# Side-chain swaps in a minibinder against a plasmid stabilization system protein

The target is a plasmid stabilization system protein from Terriglobus roseus.

Target sequence: MAFPIELTRRAERDLAHIAKFVEVQLHQAASDWFVGLTDTILSLRHLPKRGSLVAGKSGRRQLFYGSKPHVYKVIYVVNDTAGKVTILQVRHGARRPIR

Starting binder: QFDGGNPVLLALQFIVKDGGEAARKILKLLKEGKEEEAEKVLKEIEEKAEEYYEYLRRKYKDEEGAEERLKEARKDLEEYKEFLRNLFEEVKSQ

All complexes here are computer models, and all binding outcomes are predictions drawn from them, not measurements.

## L12Y

What happens when tyrosine replaces L12 in the binder's first helix?

Result: The variant underperforms the starting design by a wide margin in silico. Leucine rests against target L15, A16, A19 and F34, whereas tyrosine loses L15. Its ring may be too bulky for this patch.

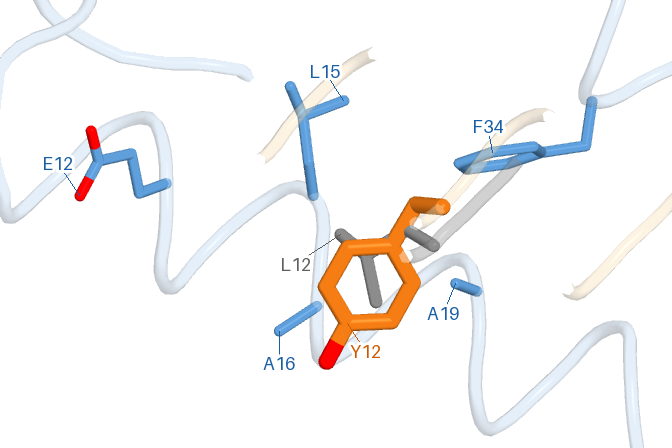
L12Y near target L15, A16, A19 and F34, with the old side chain gray, the new one orange and target residues blue. Only one of the repeated predictions is pictured each time, with dashes for its possible hydrogen bonds; the description keeps to bonds found in a majority of the models.

## Q1Y/L12Q

How does glutamine fare at binder position 12, alongside an N-terminal tyrosine?

Result: This pair also greatly underperforms the start in silico. Binder position 1 only grazes the target either way, while Q12 loses target L15. That lost hydrophobic contact may contribute, though neither swap is tested alone.

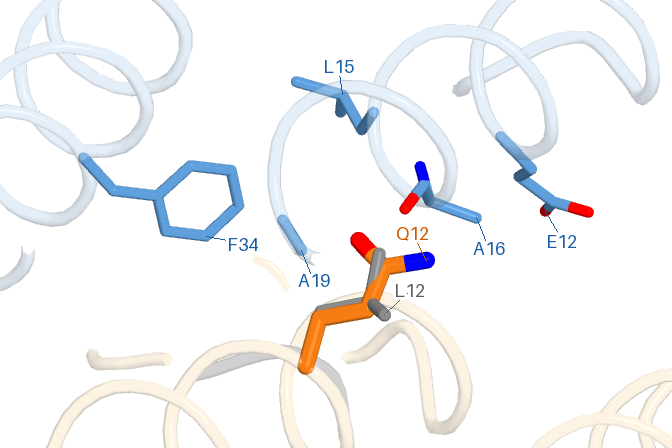
L12Q beside target L15, A16, A19 and F34.

## R69L

What if leucine replaces R69 in the binder's third helix?

Result: In silico, the variant roughly matches the start, which is retained. Arginine hydrogen-bonds to the backbone of target L7 and forms a salt bridge with target E12; leucine merely brushes E12. New hydrogen bonds from the binder's N-terminal loop to target I5 and R45 may compensate.

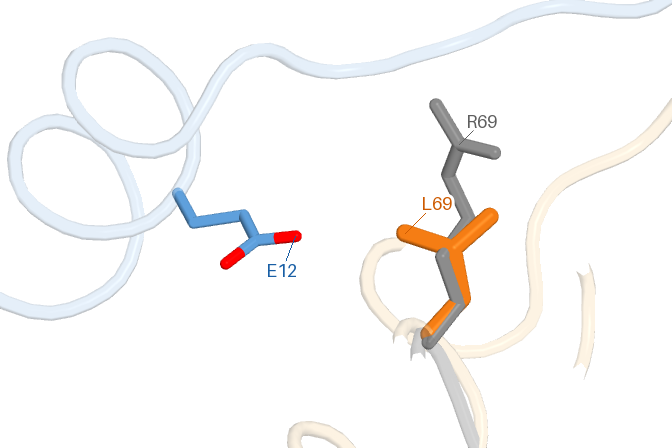
R69L near target E12, with the old binder overlaid on the new pose.

## L9E/L87A

What follows when leucines in the binder's first and third helices become glutamate and alanine?

Result: The variant severely underperforms the start in silico. Binder L9 originally lies against target T38, and binder L87 against target L26. The new binder cannot be placed reliably, so lost hydrophobic packing is only a plausible explanation.

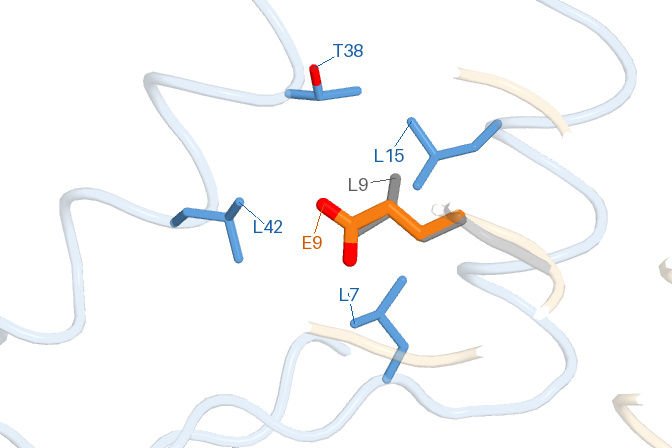
L9E overlaid on the earlier pose, near target L7, L15, T38 and L42.

## N6K/R24V

How does the binder respond to lysine in its N-terminal loop and valine in its first helix?

Result: Performance is about level in silico, so the start stays. Binder K6 gives up a hydrogen bond to target E12 and approaches the like-charged target R45. Valine loses arginine's packing along target L26, H27 and Q28 and its hydrogen bond to S31. Gains elsewhere, including binder L9 meeting target L7, may offset this.

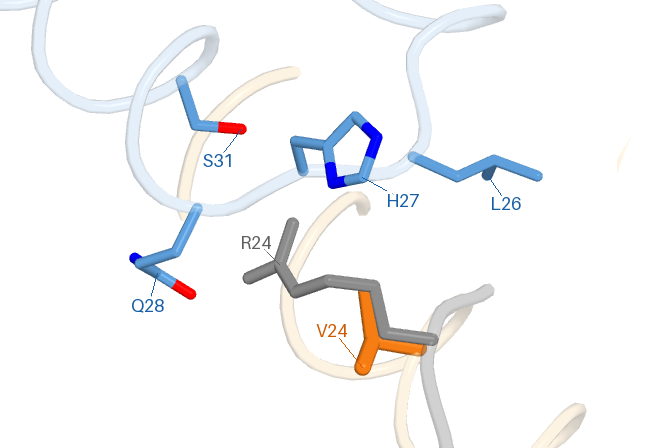
R24V beside target L26, H27, Q28 and S31.

## V16F

What does phenylalanine do in place of V16 in the binder's first helix?

Result: It underperforms the start heavily in silico. Both side chains contact target A19, V22, S31 and F34, but the backbone hydrogen bond to S31 disappears, and binder L12 loses target A16 and A19. The larger ring probably disturbs a close fit between helices.

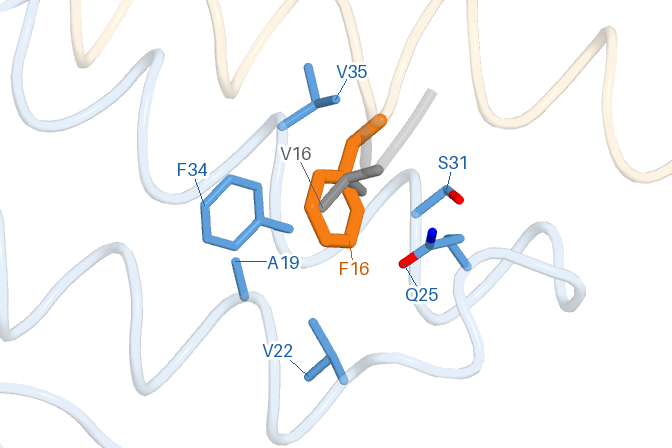
V16F among target A19, V22, S31 and F34.

## Q13K/D76K

What comes of placing lysines in the binder's first and third helices?

Result: The variant outperforms the start in silico, and both swaps carry forward. Where binder Q13 hydrogen-bonds to target T38, K13 lies along target V35 and T38 and forms a salt bridge with D39. Binder position 76 only skims target A16 before and after. The charge pairing is the likelier cause, but its effect is not isolated.

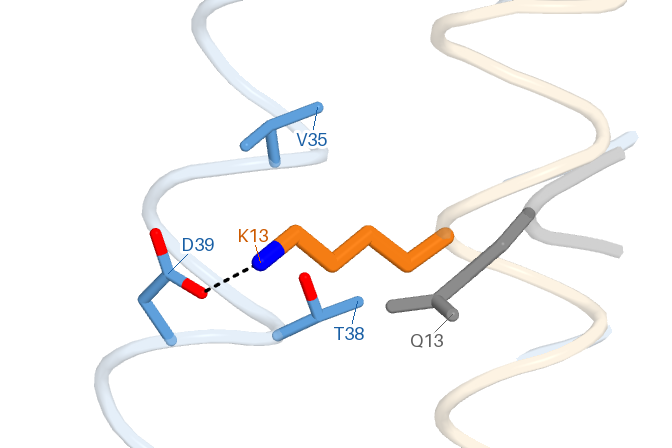
Q13K beside target V35, T38 and D39.

## E63P

Does proline at binder loop position 63 make a difference?

Result: E63P outperforms the best design so far in silico and is kept. Neither residue has a lasting contact with the target, so contacts do not explain the gain. Proline might stiffen the loop.

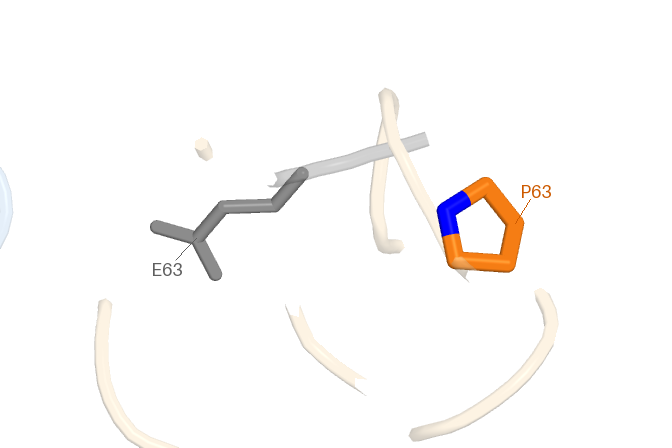
E63P with the old binder overlaid on the new pose and no target residue close enough to draw.

## L9K

How does lysine fare at position 9 of the binder's first helix?

Result: In silico, it drastically underperforms the best design so far. Binder L9 now nestles against target T38, I41 and L42, and with lysine no dependable binding arrangement emerges. Together with L9E/L87A, this suggests that the largely hydrophobic patch disfavors either charge.

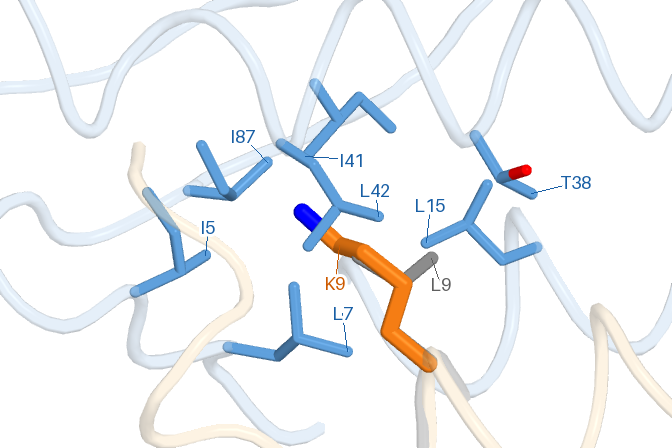
L9K overlaid on the earlier pose, near target T38, I41 and L42.

## L12D/K13R

What if these neighbors in the binder's first helix become aspartate and arginine?

Result: The pair about ties the best design so far in silico and is not kept. Binder D12 trades target L15, A16 and F34 for A19. Binder R13 preserves the salt bridge to target D39 and hydrogen-bonds to T38. Arginine may compensate, or the compact aspartate may be easier to accommodate than tyrosine or glutamine.

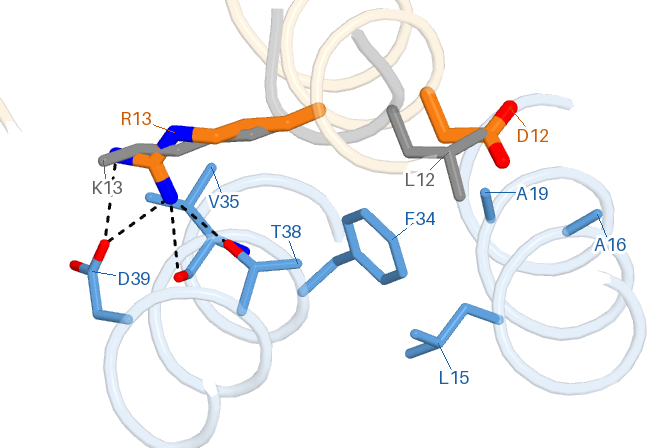
L12D/K13R near target L15, A19, F34, T38 and D39.

## A23P

What effect does proline have at position 23 of the binder's first helix?

Result: This swap sharply underperforms the best design so far in silico. Proline contacts target L26 more fully than alanine, but binder R24 switches its hydrogen bond from target S31 to Q28, and binder Y80 loses target E23. Lacking a backbone amide hydrogen, proline may distort the helix.

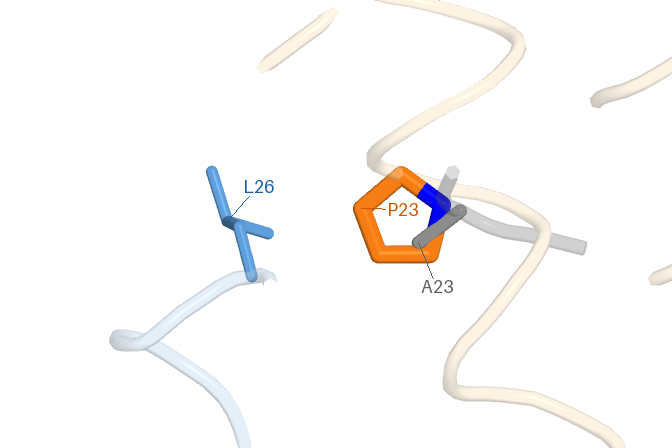
A23P beside target L26.

## G4D/L12Y

How does tyrosine at binder position 12 fare with aspartate in the N-terminal loop?

Result: The combination underperforms the best design so far by a large margin in silico. Unlike glycine, binder D4 makes a salt bridge and a backbone hydrogen bond with target R45. Binder Y12 again loses target L15, consistent with the poor showing of L12Y alone.

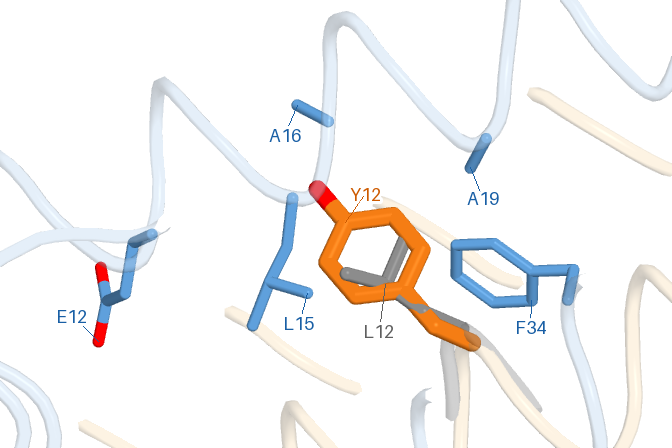
L12Y near target L15, A16, A19 and F34.

## N6H/I45L

What do histidine in the binder's N-terminal loop and leucine in its second helix bring?

Result: Together they outperform the best design so far in silico, and both are adopted. Binder N6 rests on target L7, while histidine's ring spans target E6 and L7. Binder position 45 has no persistent target contact either way. Broader loop packing may help, though an internal effect of I45L remains possible.

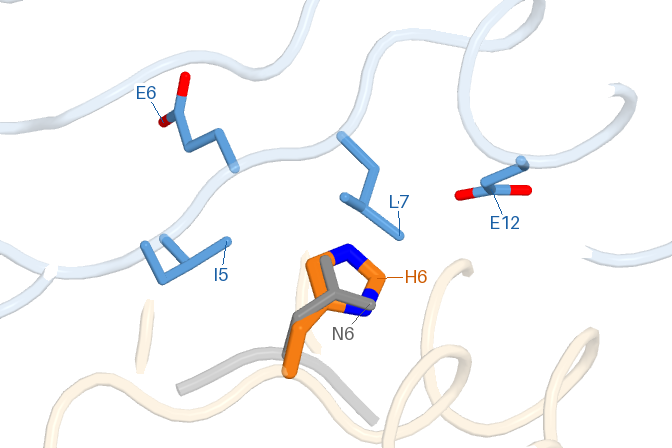
N6H beside target I5, E6, L7 and E12.

## V8T/Y80Q

What happens with threonine in the binder's first helix and glutamine in its third?

Result: The variant underperforms the best design so far in silico. Binder V8 and Y80 sit against target E12 and E23 respectively, and their replacements hardly reach those partners. Even glutamates offer nonpolar carbons, which the more polar newcomers may cover less well.

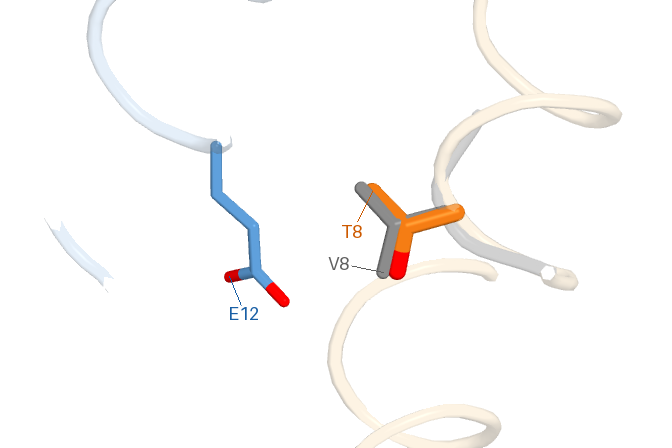
V8T beside target E12.

## L12Q/R24N

How do two amide side chains fare in the binder's first helix?

Result: In silico, they greatly underperform the best design so far. Binder Q12 keeps target F34 but exchanges L15 and A16 for A19. The shorter binder N24 only grazes target L26, H27 and Q28 and loses the hydrogen bond to S31. The N-terminal loop also sheds contacts, so the cost may be spread across the interface.

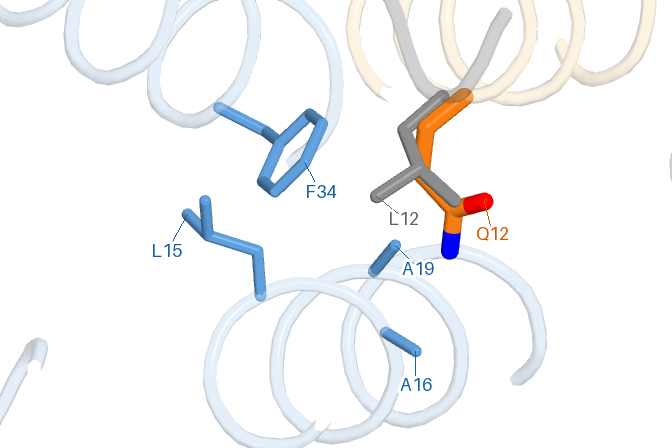
L12Q near target L15, A16, A19 and F34.

## G4I/E68Q

What if isoleucine enters the binder's N-terminal loop and glutamine its third helix?

Result: This variant underperforms the best design so far in silico. The backbone hydrogen bond between binder G4 and target I5 vanishes, as do binder F2's packing on target P4 and binder D3's backbone hydrogen bond to target R45. Binder position 68 has no stable target contact in either form. Glycine may allow a loop shape that branched isoleucine resists.

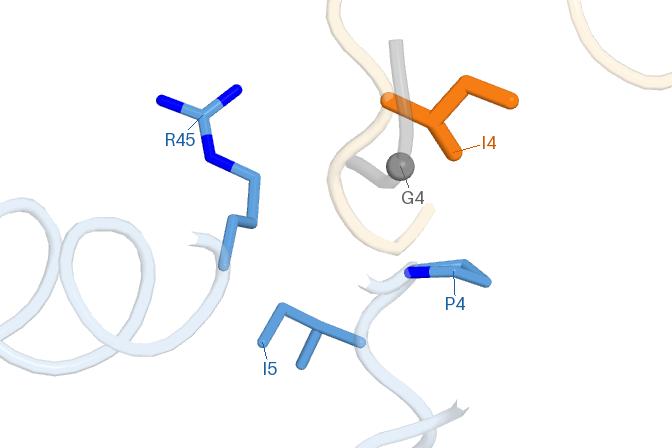
G4I near target P4, I5 and R45.

## What the target wants from a binder

The best design overall carries N6H/Q13K/I45L/E63P/D76K and far outperforms the start in silico, with a confidently predicted interface.

Final binder: QFDGGHPVLLALKFIVKDGGEAARKILKLLKEGKEEEAEKVLKELEEKAEEYYEYLRRKYKDPEGAEERLKEARKKLEEYKEFLRNLFEEVKSQ

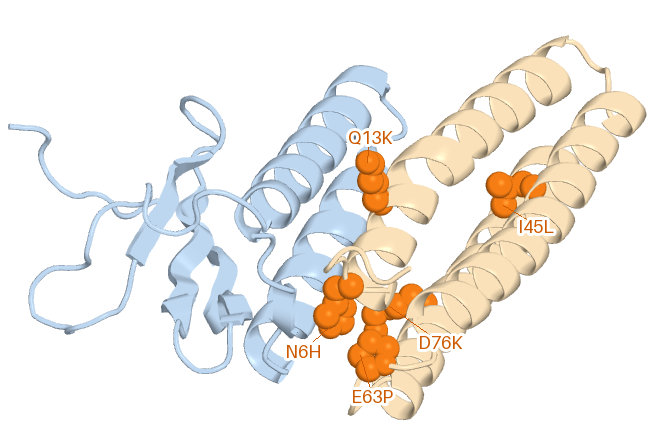
The final complex, with the target pale blue, the binder pale orange and side chains that differ from the start as orange spheres.

The predictions favor an interface carried by the binder's first helix: leucine at 9 against target T38, I41 and L42, leucine at 12 against target L15, A16 and F34, compact valine at 16, and a positive side chain at 13 facing target D39. In the binder's N-terminal loop, they favor glycine at 4 for backbone pairing with target I5, and histidine at 6 over target E6 and L7. Binder V8 and Y80 appear to add useful packing. The evidence for positions 4, 6, 8, 13 and 80 comes only from paired swaps, whereas proline at 63 helps on its own, away from the interface.

The predictions disfavor a charge at binder position 9, tyrosine or glutamine at 12, phenylalanine at 16 and proline at 23. They tolerate R69L, N6K/R24V and L12D/K13R, so a residue with close modeled contacts can still be replaceable.